User: A glutamine on a strand of Tim21 sits where the CDR2 and CDR3 loops of my nanobody meet. The target is the rosid mitochondrial import inner membrane translocase subunit Tim21. How does the nanobody engage this site?

Target sequence: MFVAGYKIFNKALKRVQDDAQVRMRVGYPITGYGQESRNRAARQRIPNRIWHDEEGVEHVEVNFYIRGPHGAGKVFAEMFNDQADKQWKYTYLIVQIQAPSQAQLILESYLPSYNAAN

Starting nanobody: QVQLQESGGGLVQAGGSLRLSCAASGGTIERMILAWFRQAPGKAREFAAGISFPGDWTDYEDSVKGRFTISRDNAKNTMYLQMNSLKPEDTAVYYCAAEKLRELEVRFRADDFDYWGKGTQVTVSS

A model of the two together, with the target as the first chain:
């Protein structure tokens, strides 16, 4: 996994672990992993995609699973490295709760009209 | 500005099938929450089927589950509703709708949608 992909995975996982709605649905503590395997290192291989847009901004997309004592789900995240402040910001962070009951939670989103005002 | 245009409505006998299309222009629908709503004569507009980014997260109103299938083709910037085993109760104007991602739980509520098509009539004869 590229350094940027691992960094974005850790940011997204921490944000998900800290979210009250996710905790309510799957419990705490929440673990994250990229794939099913009995090998621990293989489970931590996080599917990711890295590209640069037309303006040279780096984007990182990661997908991973989460599990808590009461449930499980899948996380979809994309972040970009904002050229203005060199900070990673979410394009989106979405949690699909698969157990105990299905729900889709949008934890972060980029809304250009709101962000442009800032 | 995203603009939505429905097509594929019409008159069909009970038990028949129709496929509705919702073509988008002026912007991509790839990262949006999409839905079909319907409004029968004398009734409020109600949710029928929804599909959300990032994957094939879908939901259906109970009366259409198993008969209707929502899908999308991001390359064609188009959403579809396959309607099978149609009943007279399915007679309505069908509207496609799109919503930008926001920090919320996805519930497919009409008030949350930003863009709406003009609607297409579906009439199911007995």
């Amino acid at each position: 996994m590229f350094v940027a992909g691992y960094k974005i995975f850790n940011k997204a996982l921490k944000r998900v672990q800290d979210d009250a709605q996710v905790r309510m649905r799957v419990g705490y503590p929440i673990t994250g992993y990229g794939q099913e395997s009995r090998n621990r290192a293989a489970r931590q291989r996080i599917p990711n995609r890295i590209w640069h847009d037309e303006e040279g901004v780096e984007h990182v997309e990661v997908n991973f699973y989460i599990r808590g004592p009461h449930g499980a789900g899948k996380v979809f995240a994309e972040m970009f490295n904002d050229q203005a402040d060199k900070q990673w910001k979410y394009t989106y962070l979405i949690v699909q709760i698969q157990a105990p009951s299905q729900a889709q939670l949008i934890l972060e989103s980029y809304l250009p009209s709101y962000n442009a005002a800032n | 500005q995203v603009q939505l245009q429905e097509s594929g409505g019409g008159l069909v006998q009970a038990g028949g099938s129709l496929r509705l299309s919702c073509a988008a222009s002026g912007g991509t629908i790839e990262r949006m929450i999409l839905a079909w709503f319907r409004q029968a004569p004398g009734k409020a507009r109600e949710f029928a089927a929804g599909i959300s980014f990032p994957g094939d997260w879908t939901d259906y109103e109970d009366s259409v589950k198993g008969r209707f299938t929502i899908s999308r083709d991001n390359a064609k910037n188009t959403m579809y509703l396959q309607m099978n085993s149609l009943k007279p109760e399915d007679t309505a104007v069908y509207y496609c709708a799109a919503e930008k991602l926001r920090e919320l739980e996805v519930r497919f509520r009409a008030d949350d949608f930003d863009y709406w098509g003009k609607g297409t009539q579906v009439t199911v004869s007995s």

Expert: That is target Gln104, counting sequentially along each chain rather than by an antibody scheme. The structures here are predicted, and every effect on binding is a computed judgment of the modelled interface, with nothing measured.

Gln104 hydrogen-bonds to binder Ser52, Phe53 and Val106. In CDR2, Phe53, Pro54 and Trp57 lie against the target's strands, while CDR3 pairs backbone to backbone with target Gln104 and Ile106. Salt bridges join binder Arg31 to target Glu78 and binder Glu105 to target Arg25.

User: What does mutating binder Phe53 to Tyr in CDR2 do?

Expert: This variant underperforms the starting design in silico. Phe53 rests against target Tyr92 and Ile94, where an added hydroxyl may be hard to accommodate. The variant has no reliable pose, so that remains a guess.

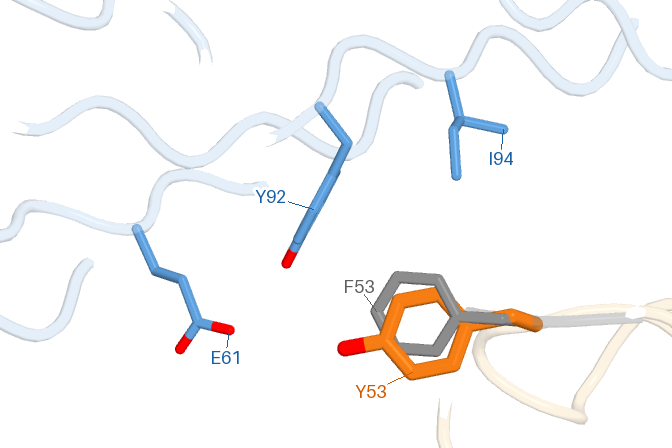
Phe53 to Tyr, with the old side chain gray, the new one orange, and target Glu61, Tyr92 and Ile94 blue. Here and below, any dashes link polar atoms that lie close in one sampled model; the description keeps to bonds found in a majority of the models.

User: And Leu101 to Tyr, in CDR3?

Expert: It underperforms by a wide margin in silico. Leu101 leans on target Ile106, and a larger, rigid ring may not fit there, though the variant's placement is too uncertain to tell. Leucine stays.

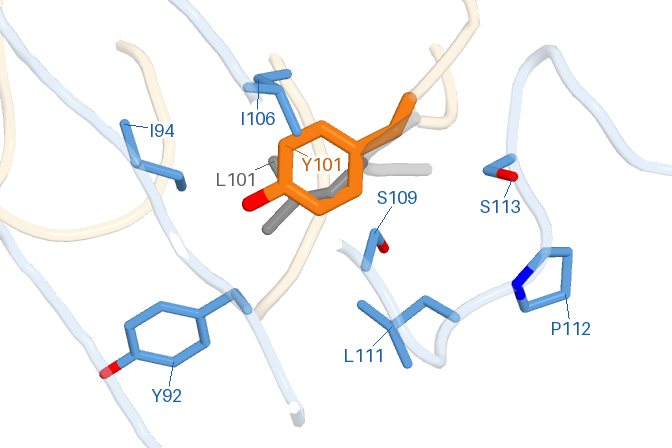
Leu101 to Tyr, with target residues including Ile94, Ile106 and Leu111.

User: What about its neighbour, Arg102 to His?

Expert: Histidine underperforms in silico, so the starting design remains the current lead. Arginine only grazes target Ile106 and Ser109, and histidine brushes those and Leu111. Such faint contacts don't explain the drop.

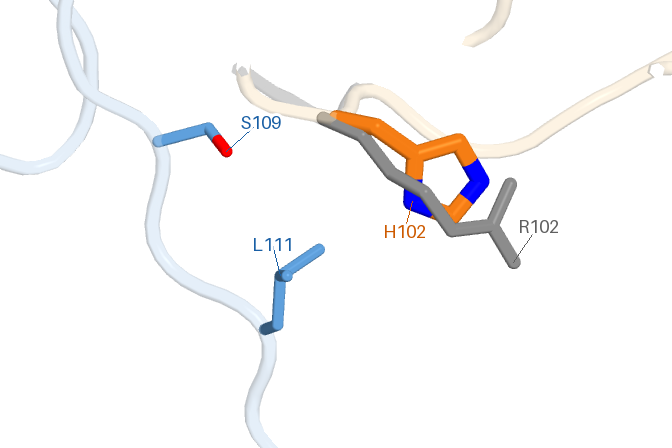
Arg102 to His beside target Ser109 and Leu111.

User: How does Pro54 to Phe fare in CDR2?

Expert: In silico it underperforms heavily, and proline is kept. Pro54 nestles against target Phe76 and Ile94, whereas the variant cannot be placed with confidence. Proline's compact ring restricts the backbone, so it may help shape the loop in this design.

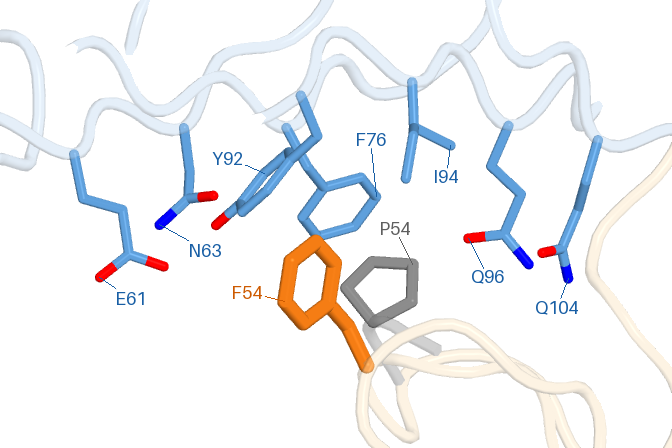
Pro54 to Phe, with target residues including Phe76, Tyr92 and Ile94.

User: And Trp57 to Tyr, in the same loop?

Expert: This variant outperforms the current lead in silico and replaces it. Tyrosine lies against target Gln96, Gln102, Ala103 and Gln104, just as tryptophan does. A smaller ring may sit more comfortably on this glutamine-rich surface, but the unchanged contacts don't establish why.

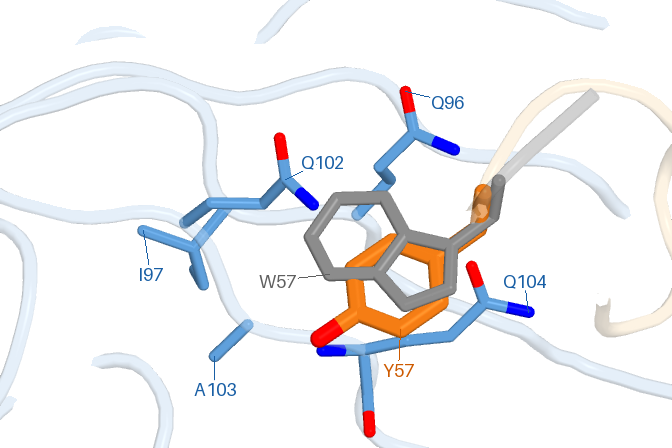
Trp57 to Tyr with target Gln96, Gln102, Ala103 and Gln104.

User: What happens with Glu103 to Val in CDR3?

Expert: Valine outperforms glutamate in silico and is carried forward alongside Tyr57. Binder Glu103 sits against target Glu108, bringing negative charges together. Valine touches both Leu107 and Glu108 without that charge, so relief of repulsion is a likely reason. Binder Leu101 also gains contact with target Ile94.

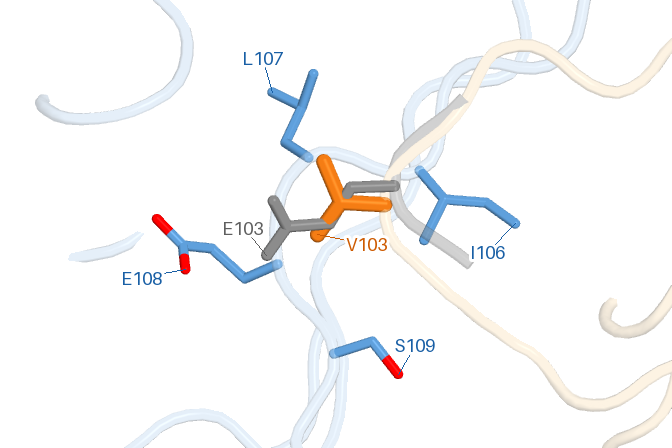
Glu103 to Val beside the target stretch from Ile106 to Ser109.

User: What about Pro54 to Thr?

Expert: It underperforms the current lead severely in silico and is dropped. No dependable pose emerges. Threonine would bring a hydroxyl to where proline meets target Phe76 and Ile94, which plausibly suits that nonpolar patch poorly.

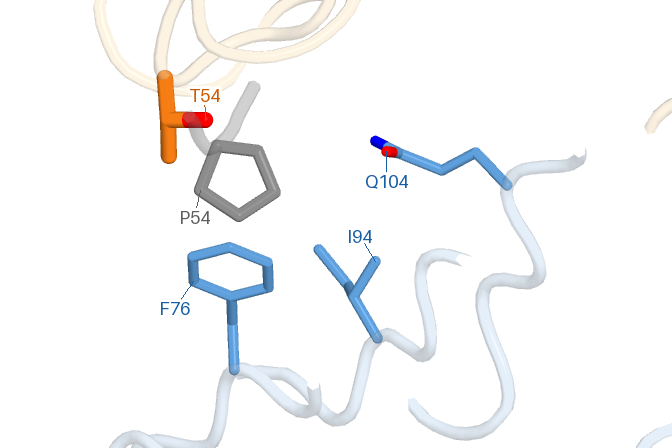
Pro54 to Thr, laid onto the earlier design's pose, with target Phe76, Ile94 and Gln104.

User: And binder Leu104 to Gly, in CDR3?

Expert: In silico, glycine outperforms leucine, so the current lead now carries Tyr57, Val103 and Gly104. Either residue makes a backbone-to-backbone hydrogen bond with target Ile106, which needs no side chain. Glycine may let the loop adopt that pairing with less strain, although the contacts alone don't account for the gain.

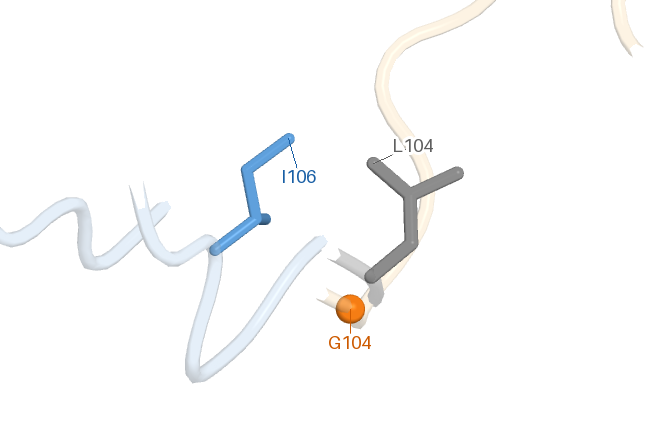
Binder Leu104 to Gly next to target Ile106.

User: How does Pro54 to Leu compare?

Expert: It is about level with the current lead in silico, and proline stays. Leucine keeps target Phe76 and trades Ile94 for Tyr92, while a backbone hydrogen bond to target Gln104 shifts from binder Phe53 to Leu54. This suggests that another nonpolar residue can substitute for proline, at least in this background.

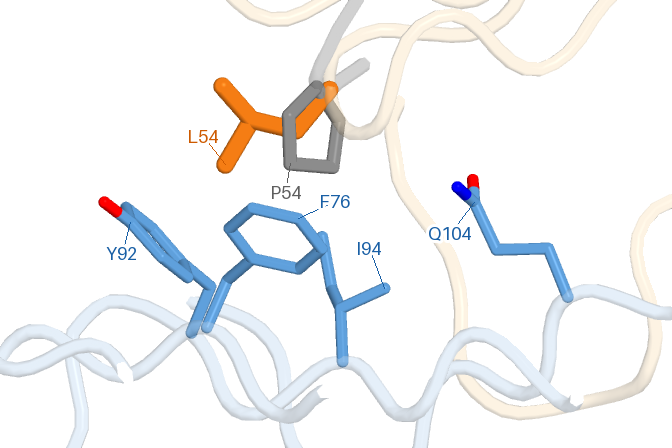
Pro54 to Leu among target Phe76, Tyr92, Ile94 and Gln104.

User: What does Tyr57 to Phe do?

Expert: The two roughly tie in silico, so tyrosine remains. Phenylalanine loses target Gln96 but still covers Gln102, Ala103 and Gln104. The ring therefore seems to matter more than its hydroxyl.

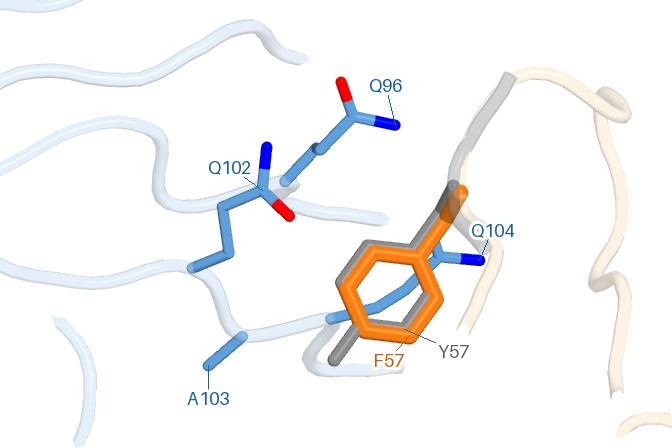
Tyr57 to Phe with target Gln96, Gln102, Ala103 and Gln104.

User: And Val103 to Ile?

Expert: There is little change in silico, and valine is retained. Both side chains contact target Leu107 and Glu108. Both are also uncharged and branched, which fits the idea that removing glutamate's charge is what helps here.

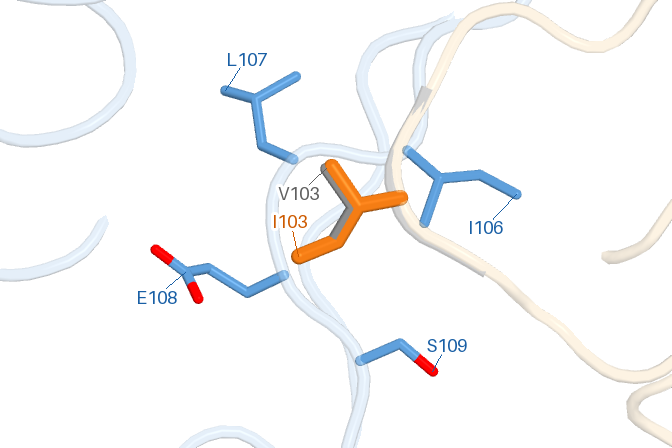
Val103 to Ile beside target Ile106, Leu107, Glu108 and Ser109.

User: What about Ser52 to Thr in CDR2?

Expert: This variant performs on a par with the current lead in silico and is not adopted. Threonine preserves the hydrogen bond to target Gln104 and also presses against that residue. Meanwhile, binder Phe53 loses target Ile94 and binder Tyr57 loses target Ala103, so the changes may cancel out.

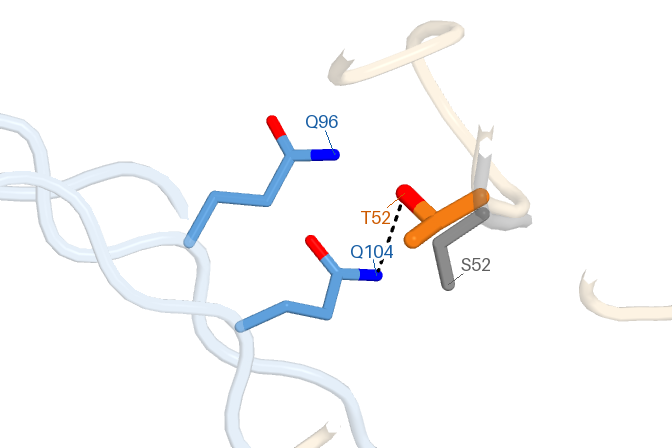
Ser52 to Thr near target Gln96 and Gln104.

User: How does Pro54 to Phe fare on the current lead?

Expert: It underperforms in silico here too, though by less than on the starting design. Phenylalanine keeps target Phe76 and Ile94 and adds Tyr92, but binder Phe53 loses its backbone hydrogen bond to target Gln104. Unlike leucine, it supplies no replacement bond, so the bulky ring may be displacing the loop. Proline stays.

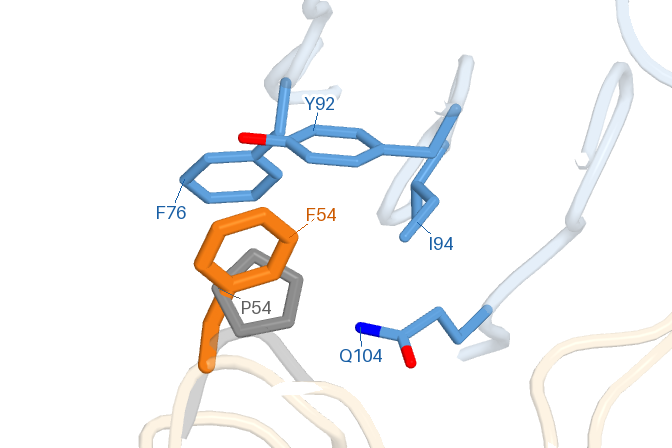
Pro54 to Phe among target Phe76, Tyr92, Ile94 and Gln104.

User: And Lys100 to Trp, in CDR3?

Expert: The mutation is roughly neutral in silico, so lysine is kept. Lysine just skims target Leu111, whereas tryptophan settles against Ser113. Binder Arg31 and Leu101 pick up target Leu111, but Leu101 lets go of Ile94. The contacts seem to be redistributed with no net benefit.

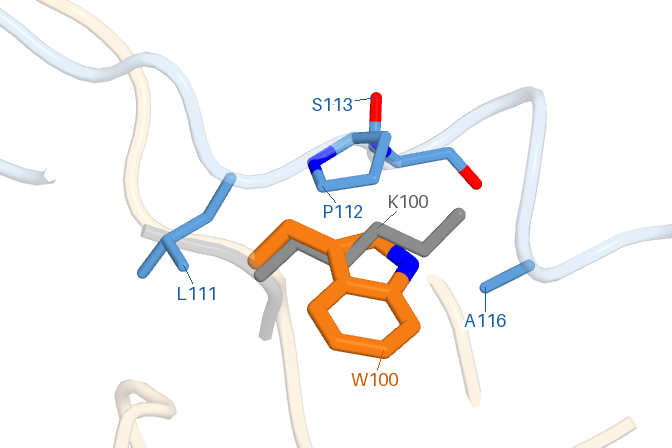
Lys100 to Trp with target Leu111, Pro112, Ser113 and Ala116.

User: What happens with binder Val106 to Gly, also in CDR3?

Expert: Glycine underperforms in silico and is set aside. The backbone pairing with target Gln104 survives, but valine's packing against Gln104 and Ile106 disappears, as does binder Phe53's backbone hydrogen bond to Gln104. Binder Asp56 gains a salt bridge to target Lys74 and contact with Phe76, and binder Thr58 gains a backbone hydrogen bond to target Gln102. These apparently fail to make up for the losses.

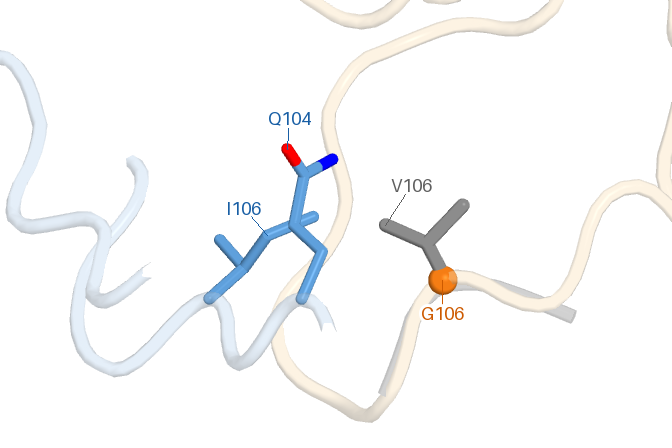
Binder Val106 to Gly beside target Gln104 and Ile106.

User: Which design is best overall?

Expert: It combines Trp57 to Tyr, Glu103 to Val and Leu104 to Gly. It far outperforms the starting nanobody in silico, and its interface is predicted with confidence.

Final sequence: QVQLQESGGGLVQAGGSLRLSCAASGGTIERMILAWFRQAPGKAREFAAGISFPGDYTDYEDSVKGRFTISRDNAKNTMYLQMNSLKPEDTAVYYCAAEKLRVGEVRFRADDFDYWGKGTQVTVSS

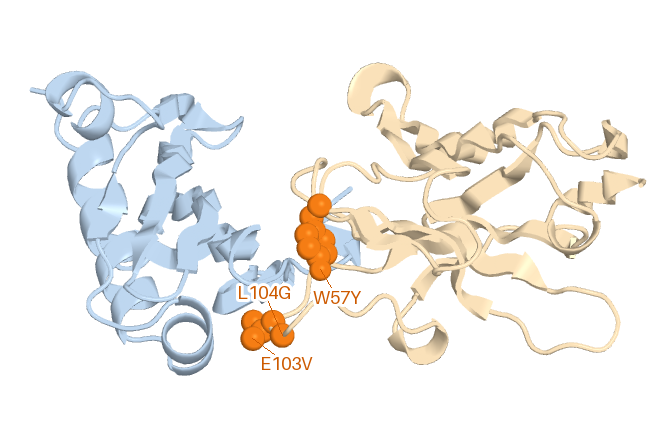
The whole final complex, with the target pale blue, the binder pale orange and the side chains that differ from the start as orange spheres.

User: So what does this target want from a binder?

Expert: The predictions favor a CDR2 that covers target Phe76, Tyr92 and Ile94 with nonpolar side chains: phenylalanine at binder position 53, and proline or leucine at 54. Around target Gln104, they favor serine or threonine at 52 for hydrogen bonding and a single aromatic ring at 57.

In CDR3, they favor backbone pairing with target Gln104 and Ile106, with glycine at binder position 104 but a packing valine at 106. Leucine suits position 101, and valine or isoleucine suits 103. The salt bridges from binder Arg31 and Glu105 persist in the final model, though no variant tests them.

For predicted binding, avoid a negative charge facing target Glu108. On the binder, also avoid tyrosine at 53 or 101, threonine or phenylalanine at 54, histidine at 102, and removing the side chain at 106.